A phenylalanine on a helix of PuuR, an HTH-type transcriptional regulator from Escherichia coli, offers a binder a broad nonpolar ring to pack against. With a nearby isoleucine and leucine, it forms a hydrophobic patch that our 82-residue minibinder covers with its first two helices and the loop between them.

Target sequence: MSDEGLAPGKRLSEIRQQQGLSQRRAAELSGLTHSAISTIEQDKVSPAISTLQKLLKVYGLSLSEFFSEPEKPDEPQVVINQDDLIEMGSQGVSMKLVHNGNPNRTLAMIFETYQPGTTTGERIKHQGEEIGTVLEGEIVLTINGQDYHLVAGQSYAINTGIPHSFSNTSAGICRIISAHTPTTF

Starting binder: SRAEALRAMRELAKEFLAKRGIFLTDEDLTIETLFELAMAMHKHYGRQGDYEALRRIRRLRREFADTPEGAAFNREFARAAR

Predicted starting complex, target first:
């Protein structure tokens, strides 16, 4: 029924043992039976989400923490591969975020791809800066109602607290690399 | 609508959880639970480039932005909402 490589039993057993709890003690604290915990840890049954939540509450974990990357590094990534980029945008306006795993980072870098005829729509951030360079194609940047036409090789620098939008009015793809502060995500 | 956003997100969450061996009963997946899952789900589907999944997560964020759960998630996720 489920993918054995992603099944929760082994990880639940490891977490329980790290807490110094026997299956019987975990059953007492969670309101489950010893048998239920044993069968869940052996992956013999797929637990309901509510059952999982009962166990995680005893173990002091949130659902987000439980489903996070099991091999979380102690230090932020230095090299970030294409497979690690996080899509924040849409099919028409792709915004792939470079994220090194540091929640306190002050810079964000985004690879942006605009299909023909697409737009970000009007955007406002009350505080911040964005710089970027057009790598391929062309884009219209509108700032406070004034249009600026940029082509490959040109760069921009804007105060993101002022209304702005990017529109690809051309027939080709536009690619931009941009850096932002403060960060989002 | 909020109802449609919830339904779409519940379907996505069921898929995410089923692949990980977690069974979802319809009554158990509250707005609180969906937002607890949303960050892990976004990272998963964002790495896959699954625009439909990302659209569902974005719709939930937008439709419930004025709730405590949605506001807290959006604050963590982005400072400026579109």
């Amino acid at each position: 029924m489920s993918d054995e490589g992603l099944a929760p039993g082994k990880r639940l057993s490891e977490i329980r043992q790290q807490q110094g709890l026997s299956q019987r003690r975990a059953a007492e604290l969670s309101g489950l039976t010893h048998s239920a915990i044993s069968t869940i840890e052996q992956d013999k049954v797929s637990p309901a989400i509510s059952t999982l939540q009962k166990l995680l509450k005893v173990y002091g974990l949130s659902l987000s923490e439980f489903f996070s990357e099991p091999e979380k590094p102690d230090e932020p990534q230095v090299v970030i591969n294409q497979d690690d980029l996080i899509e924040m945008g849409s099919q028409g306006v792709s915004m792939k975020l470079v994220h090194n795993g540091n929640p306190n980072r002050t810079l964000a870098m985004i690879f942006e791809t605009y299909q023909p005829g697409t737009t970000t729509g009007e955007r406002i951030k009350h505080q911040g800066e964005e710089i970027g360079t057009v790598l391929e194609g062309e884009i219209v940047l509108t700032i406070n109602g004034q249009d600026y036409h940029l082509v490959a090789g040109q760069s921009y620098a804007i105060n993101t607290g002022i209304p702005h939008s990017f529109s690809n009015t051309s027939a080709g793809i536009c690619r931009i690399i941009s850096a932002h502060t403060p960060t989002t995500f | 609508s909020r109802a449609e956003a919830l339904r779409a997100m519940r379907e996505l969450a069921k898929e995410f959880l089923a692949k990980r061996g977690i069974f979802l009963t319809d009554e158990d997946l509250t707005i609180e639970t969906l937002f607890e899952l949303a960050m892990a789900m976004h990272k998963h589907y964002g790495r896959q480039g699954d625009y439909e999944a990302l659209r569902r997560i974005r719709r939930l964020r937008r439709e419930f932005a004025d709730t405590p759960e949605g506001a807290a998630f959006n604050r963590e996720f982005a400072r400026a909402a579109r």

All structures and binding outcomes here are computed predictions, not measurements. Each mutant is compared with the template, the best design so far. Substituted residues always belong to the binder, and the partners they touch belong to the target.

## Mutant 1: positions 21, 42, 54 and 80

We begin with valine in place of Gly21, arginine in place of His42, aspartate in place of Leu54 and tyrosine in place of Ala80. Of the old residues, only Leu54 has a firm partner, Glu87. The predicted hold on the target is neither tighter nor looser, so the template stays.

The binder shifts: Val21 meets Asp3 and Ala7, Arg42 and Asp54 hydrogen-bond to Thr183 and His126 respectively, and Tyr80 reaches Asn104. Lost hydrogen bonds to target Glu87 may offset these gains.

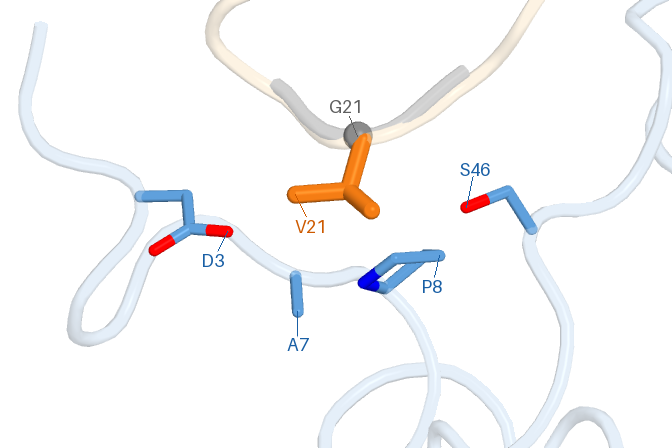
Valine (orange) in place of Gly21 (gray, overlaid on the new pose), with target Asp3, Ala7, Pro8 and Ser46 in blue. Each close-up shows one of several predicted models, with close polar atoms joined by dashes; a bond that most other predictions lack is treated as absent in the text.

## Mutant 2: positions 19, 42, 77 and 79

Alanine goes in place of both Lys19 and Arg79, isoleucine in place of His42 and leucine in place of Phe77. Phe77 rests on Met88, while the others only graze the target. Relative to the template, predicted binding deteriorates.

Leu77 keeps Met88 and joins Ile42 on Phe185, and Ala79 meets Arg123. However, the binder moves, parting its Thr33 from Gln53 and its Leu37 from Phe67, which may outweigh the additions.

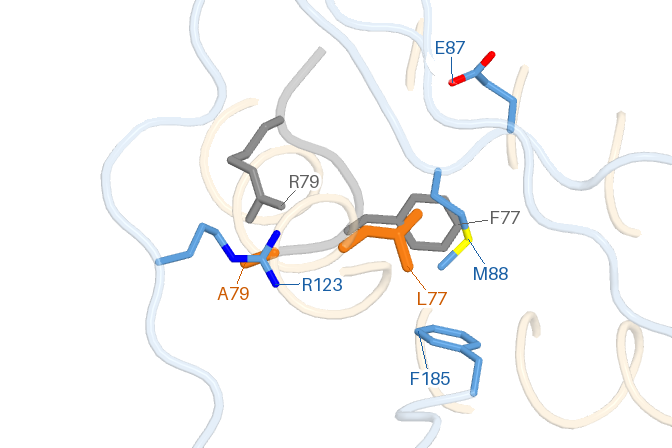
Leucine in place of Phe77 and alanine in place of Arg79, overlaid near target Met88, Arg123 and Phe185.

## Mutant 3: position 36

Take alanine in place of Glu36, a helix 2 residue lying against Leu63. For this mutant, the computed strength of binding persists.

Ala36 still touches Leu63, and its backbone hydrogen-bonds to that of Ser64, although binder Thr33 loses its bond to Gln53. The carboxylate appears dispensable beside a nonpolar partner.

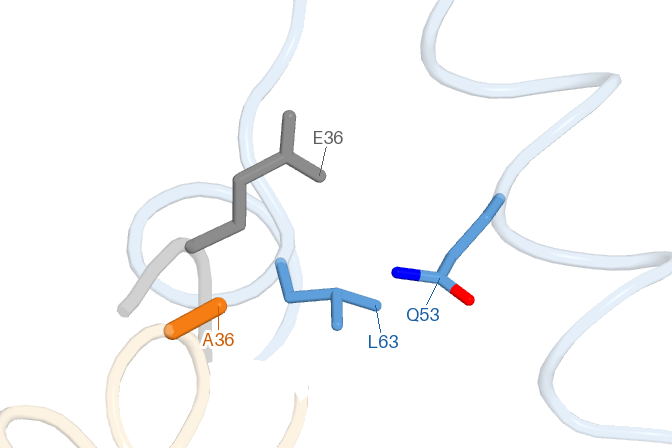
Alanine in place of Glu36, with target Gln53 and Leu63.

## Mutant 4: position 54

Leu54, in helix 3, leans on Glu87. If the binder takes lysine in place of Leu54, the complex is expected to form about as readily.

No salt bridge to Glu87 appears. The binder repositions and Lys54 hydrogen-bonds to Gln77, apparently trading one modest contact for another.

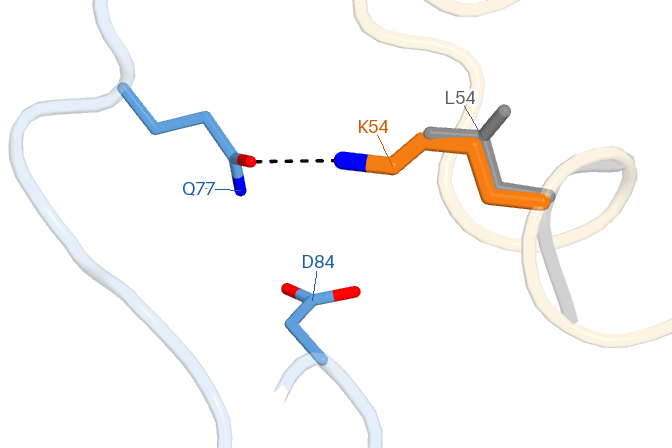
Lysine in place of Leu54, overlaid near target Gln77 and Asp84.

## Mutant 5: position 47

Next comes lysine in place of Arg47, which brushes Glu69 and the stretch from Asp83 to Ile86. The modelled hold is tighter, and this mutant becomes the template.

Lys47 settles against Asp84, while binder Arg79 and Arg82 gain contacts with His126 and Phe166 respectively. Since the charge is unchanged, the benefit may come from fit or from those distant adjustments.

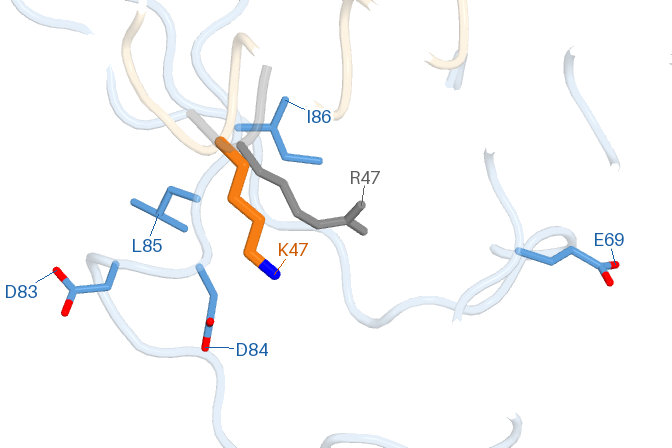
Lysine in place of Arg47, with target Glu69 and Asp83 through Ile86.

## Mutant 6: positions 46 and 51

Here we have isoleucine in place of Gly46 and lysine in place of Tyr51. Both old residues hydrogen-bond to Glu87, and the tyrosine also touches Ser90 and Gln91. Against the new template, predicted binding deteriorates.

Ile46 nestles among Ile86, Met88 and Leu97, and Lys51 reaches Asp83 and Asp84. These pairings look suitable, but the accompanying shift breaks contacts with target Ile49, Gln53 and Leu63, a plausible cost.

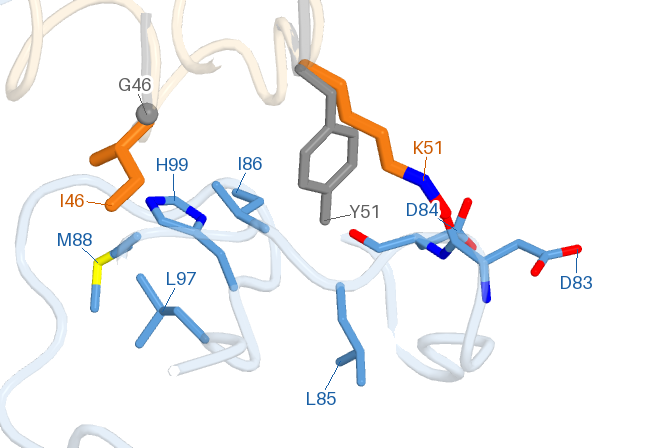
Isoleucine in place of Gly46 and lysine in place of Tyr51, overlaid near target Asp83, Asp84, Ile86, Met88 and Leu97.

## Mutant 7: positions 24 and 81

Consider alanine in place of Leu24, which touches Ile49, and leucine in place of Ala81, whose backbone bonds to Arg123. The predicted strength of binding grows, and both substitutions enter the template.

Ala24 still reaches Ile49, now joined by binder Leu37, and Leu81 lies against Met88. Leucine suits methionine's flexible, nonpolar side chain, though we cannot assign the gain to either substitution alone.

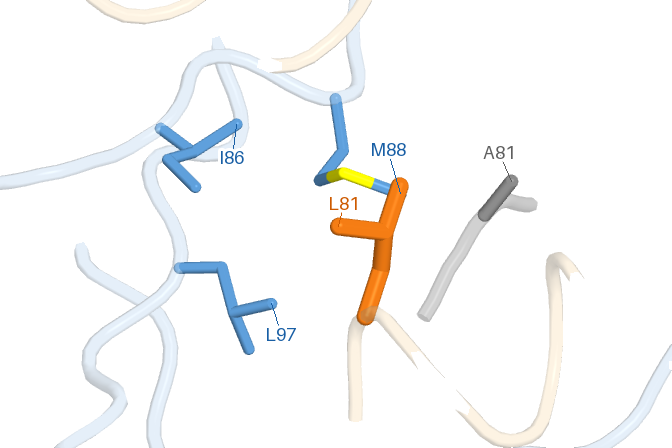
Leucine in place of Ala81, overlaid near target Ile86, Met88 and Leu97.

## Mutant 8: positions 16, 40, 46 and 81

This mutant has leucine in place of Phe16, histidine in place of Ala40, and tyrosine in place of both Gly46 and Leu81. The first two old residues touch Phe67, Gly46 bonds to Glu87, and Leu81 touches Met88. The complex is predicted to form about as readily.

In a shifted pose, Leu16 leaves Phe67 while His40 stays. Tyr46 bonds to the backbone of His99 and Gly101, and Tyr81 lies along Gly101 to Pro103, perhaps compensating for lost packing.

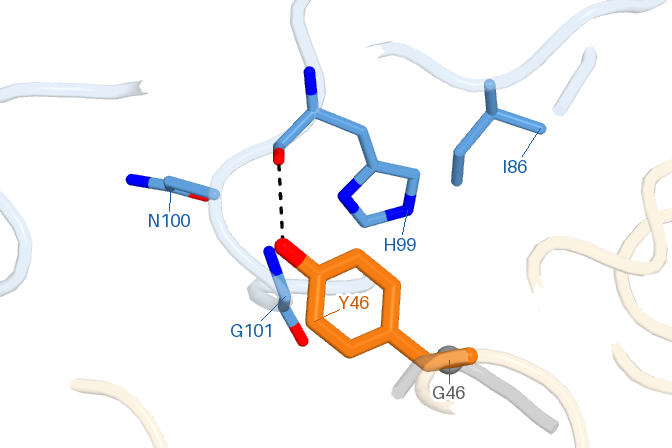
Tyrosine in place of Gly46, overlaid near target Ile86, His99, Asn100 and Gly101.

## Mutant 9: positions 23, 28, 47 and 51

Now we have threonine in place of Phe23, glutamate in place of Asp28, arginine back in place of Lys47 and lysine in place of Tyr51. Their old packing partners include Ala48, Ile49, Ile86 and Glu87, respectively. The computed hold is tighter, and all four are carried forward.

Thr23 preserves the backbone hydrogen bonds to Pro47 and Ile49, which need no aromatic ring. Glu28, one methylene longer than aspartate, bonds to both the side chain and backbone of Ser50. Arg47 and Lys51 have no stable partners. A better anchored loop is a likely explanation, although no substitution is isolated.

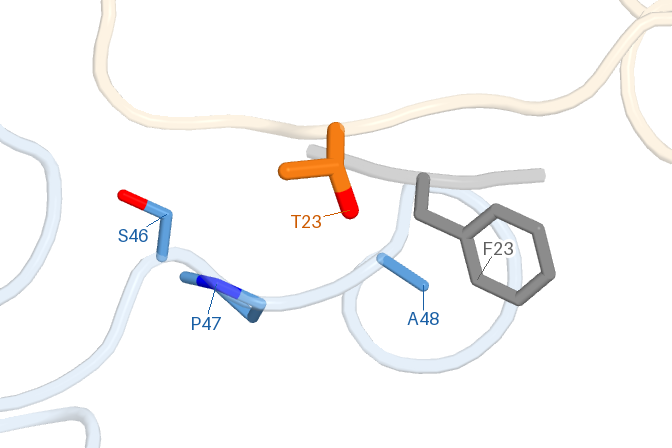
Threonine in place of Phe23, with target Ser46, Pro47 and Ala48.

## Mutant 10: positions 22, 36, 43 and 77

Valine goes in place of Ile22, glycine in place of Glu36, arginine in place of Lys43 and leucine in place of Phe77. Ile22 sits among Pro8, Pro47, Ile49 and Leu52; Glu36 touches Leu63, Phe77 touches Met88, and Lys43 is free. Predicted binding persists essentially unchanged.

The shorter Val22 loses both prolines, and Leu77 only skims Met88. Arg43 on Phe185 and a backbone bond from Gly36 to Ser64 may make up the difference.

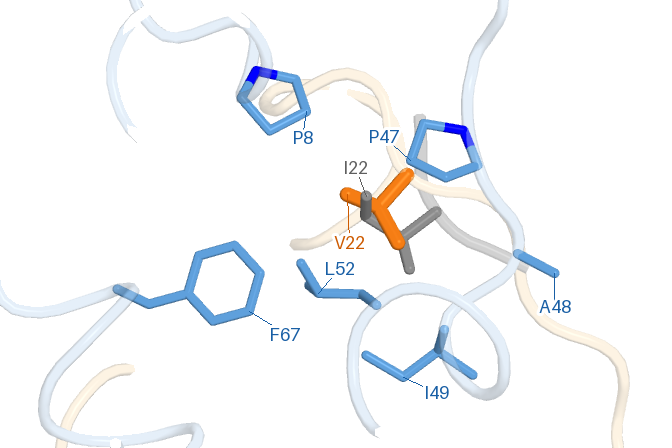
Valine in place of Ile22, with target Pro8, Pro47, Ile49 and Leu52.

## Mutant 11: positions 46, 47, 54 and 58

Take alanine in place of Gly46, lysine in place of Arg47, glutamine in place of Leu54 and aspartate in place of Arg58. None of the old residues has a lasting contact in this template. The modelled strength of binding stays level.

Lys47 forms a salt bridge with Glu69, whereas Asp58 approaches the like-charged Glu87. Attraction and repulsion may cancel, or this surface may now matter little.

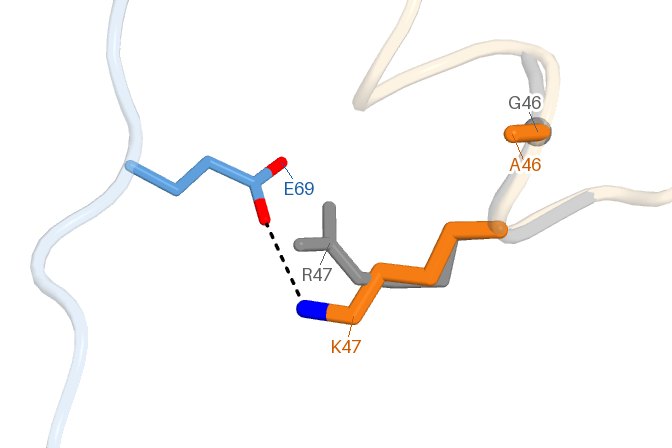
Lysine in place of Arg47 and alanine in place of Gly46, overlaid near target Glu69.

## Mutant 12: positions 21, 28, 36 and 79

The substitutions are threonine in place of both Gly21 and Arg79, asparagine in place of Glu28 and methionine in place of Glu36. Gly21 bonds to Ser46 and Glu28 to Ser50; Glu36 touches Leu63, and Arg79 grazes His126. The complex is expected to form far less readily.

Thr21 and Met36 keep those partners, and Thr79 remains marginal. The shorter, neutral Asn28 touches Ile49 but loses Ser50. That loss may contribute, along with thinner packing on target Leu52 and Phe67.

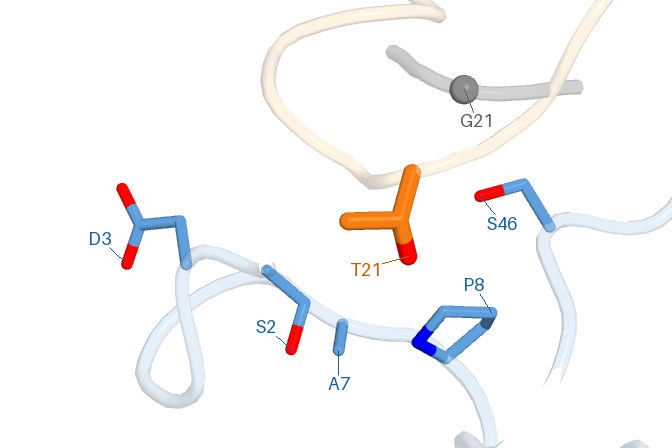
Threonine in place of Gly21, with target Ser2, Asp3 and Ser46.

## Mutant 13: positions 17 and 33

Serine goes in place of Leu17, which covers Ile49 and Phe67, and asparagine in place of Thr33, which bonds to Gln53. The predicted hold is neither tighter nor looser.

Ser17 disengages as the binder shifts. Asn33 keeps the Gln53 bond and adds Leu63, and binder Glu36 bonds to the backbone of Leu63 and Ser64, possibly repaying the lost hydrophobic contact.

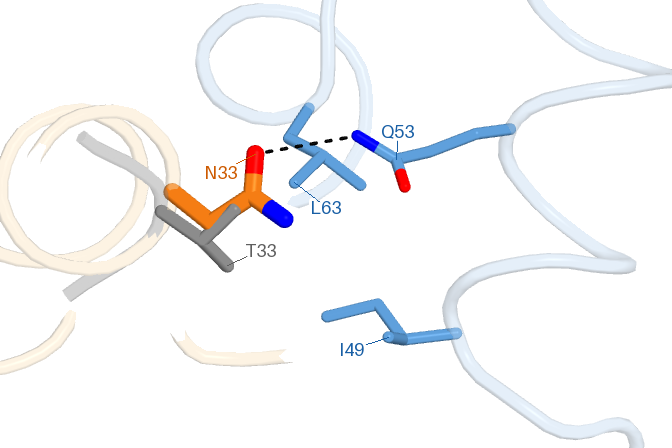
Asparagine in place of Thr33, with target Ile49, Gln53 and Leu63.

## Mutant 14: positions 28, 37, 42 and 80

Here we have leucine in place of Glu28, tyrosine in place of both Leu37 and Ala80, and isoleucine in place of His42. Glu28 bonds to Ser50, Leu37 spans Leu63 and Phe67, His42 touches Met88, and Ala80 touches Phe185. Predicted binding deteriorates sharply.

Leu28 retains Ile49, but its side chain cannot hydrogen-bond to Ser50. Tyr37 adds Ile49, Ile42 moves to Phe185, and Tyr80 meets His126. The displaced binder also loses bonds to target Ser46 and Gln53, suggesting that extra bulk is a poor exchange for this polar network.

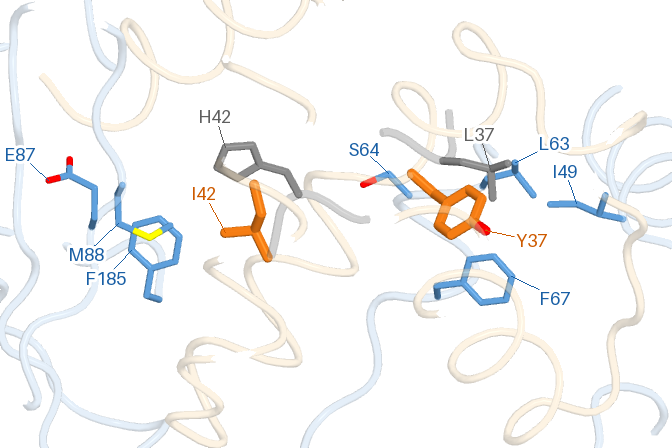
Tyrosine in place of Leu37 and isoleucine in place of His42, with target Ile49, Leu63, Phe67, Met88 and Phe185.

## Mutant 15: positions 33 and 82

Consider serine in place of Thr33, the partner of Gln53, and glutamine in place of Arg82, which sits near the like-charged Arg123 and Lys125. The computed strength of binding shrinks.

Gln82 removes the repulsion and bonds to Lys125 and His180, but Ser33 hardly reaches Gln53. Mutant 3 loses that bond without penalty, so the contacts do not fully explain this result.

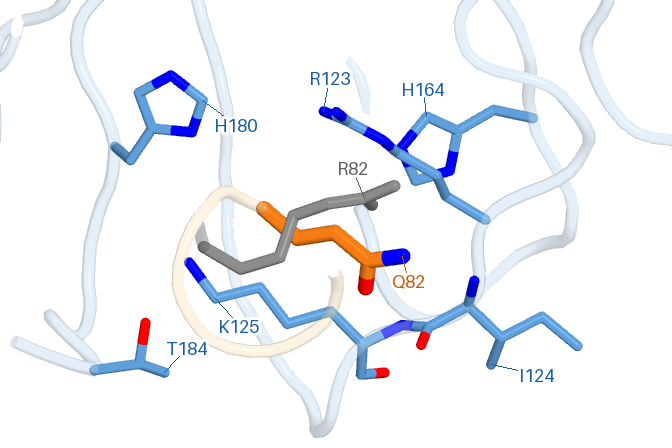
Glutamine in place of Arg82, with target Arg123, Ile124, Lys125 and His180.

## Mutant 16: positions 19, 36, 77 and 79

Tyrosine goes in place of Lys19, threonine in place of Glu36, isoleucine in place of Phe77 and glutamine in place of Arg79. Glu36 touches Leu63 and Phe77 touches Met88; the others make only glancing contact. The complex is predicted to form less readily.

Thr36 and Ile77 keep those partners, Tyr19 gains Leu6, and Gln79 gains His126. The pose changes and the bond to target Gln53 disappears, but the cause remains uncertain.

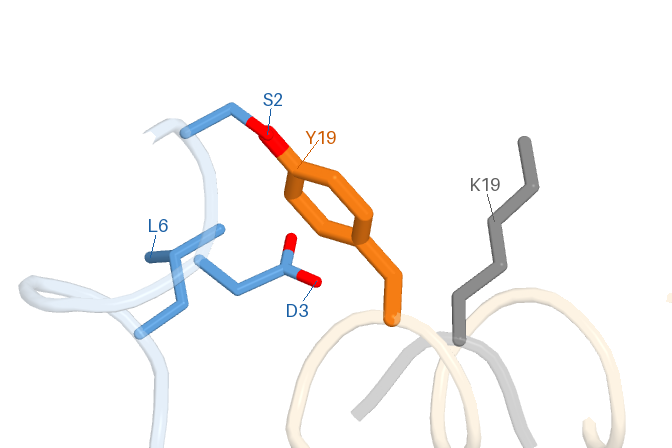
Tyrosine in place of Lys19, with target Ser2, Asp3 and Leu6.

## What the target asks of a binder

The best design is mutant 9, predicted to bind far better than the start. It differs by Thr23, Ala24, Glu28, Lys51 and Leu81.

Final binder: SRAEALRAMRELAKEFLAKRGITATDEELTIETLFELAMAMHKHYGRQGDKEALRRIRRLRREFADTPEGAAFNREFARALR

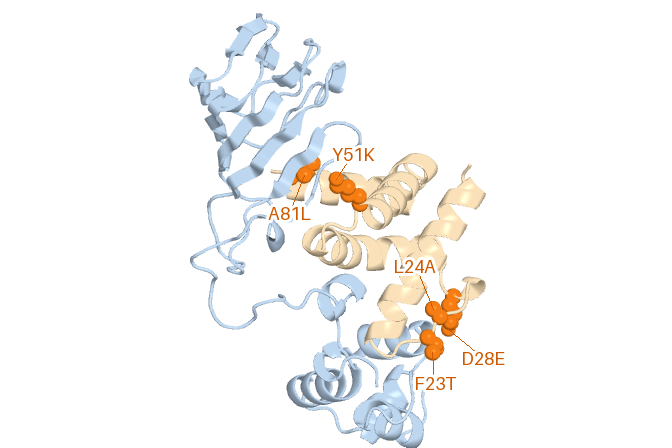
The final complex, with the target pale blue, the binder pale orange and side chains that differ from the start as orange spheres.

The predictions favor nonpolar cover for target Ile49, Leu63 and Phe67, supplied by binder Phe16, Leu17, Ile22, Ala24, Leu37 and Ala40. Some of these can shrink when contacts form elsewhere. Target Met88 offers a second hydrophobic site, served by binder Phe77 and Leu81.

Around this packing, the predictions favor hydrogen bonds: from the binder backbone at positions 21 and 23 to target Ser46, Pro47 and Ile49, from threonine or asparagine at 33 to Gln53, and from glutamate at 28 to Ser50. Both of the largest predicted losses replace Glu28, though always alongside other substitutions.

The predictions therefore argue against shortening Glu28 or making it nonpolar, and against adding bulk that gains outlying contacts while pulling the binder away from these central ones.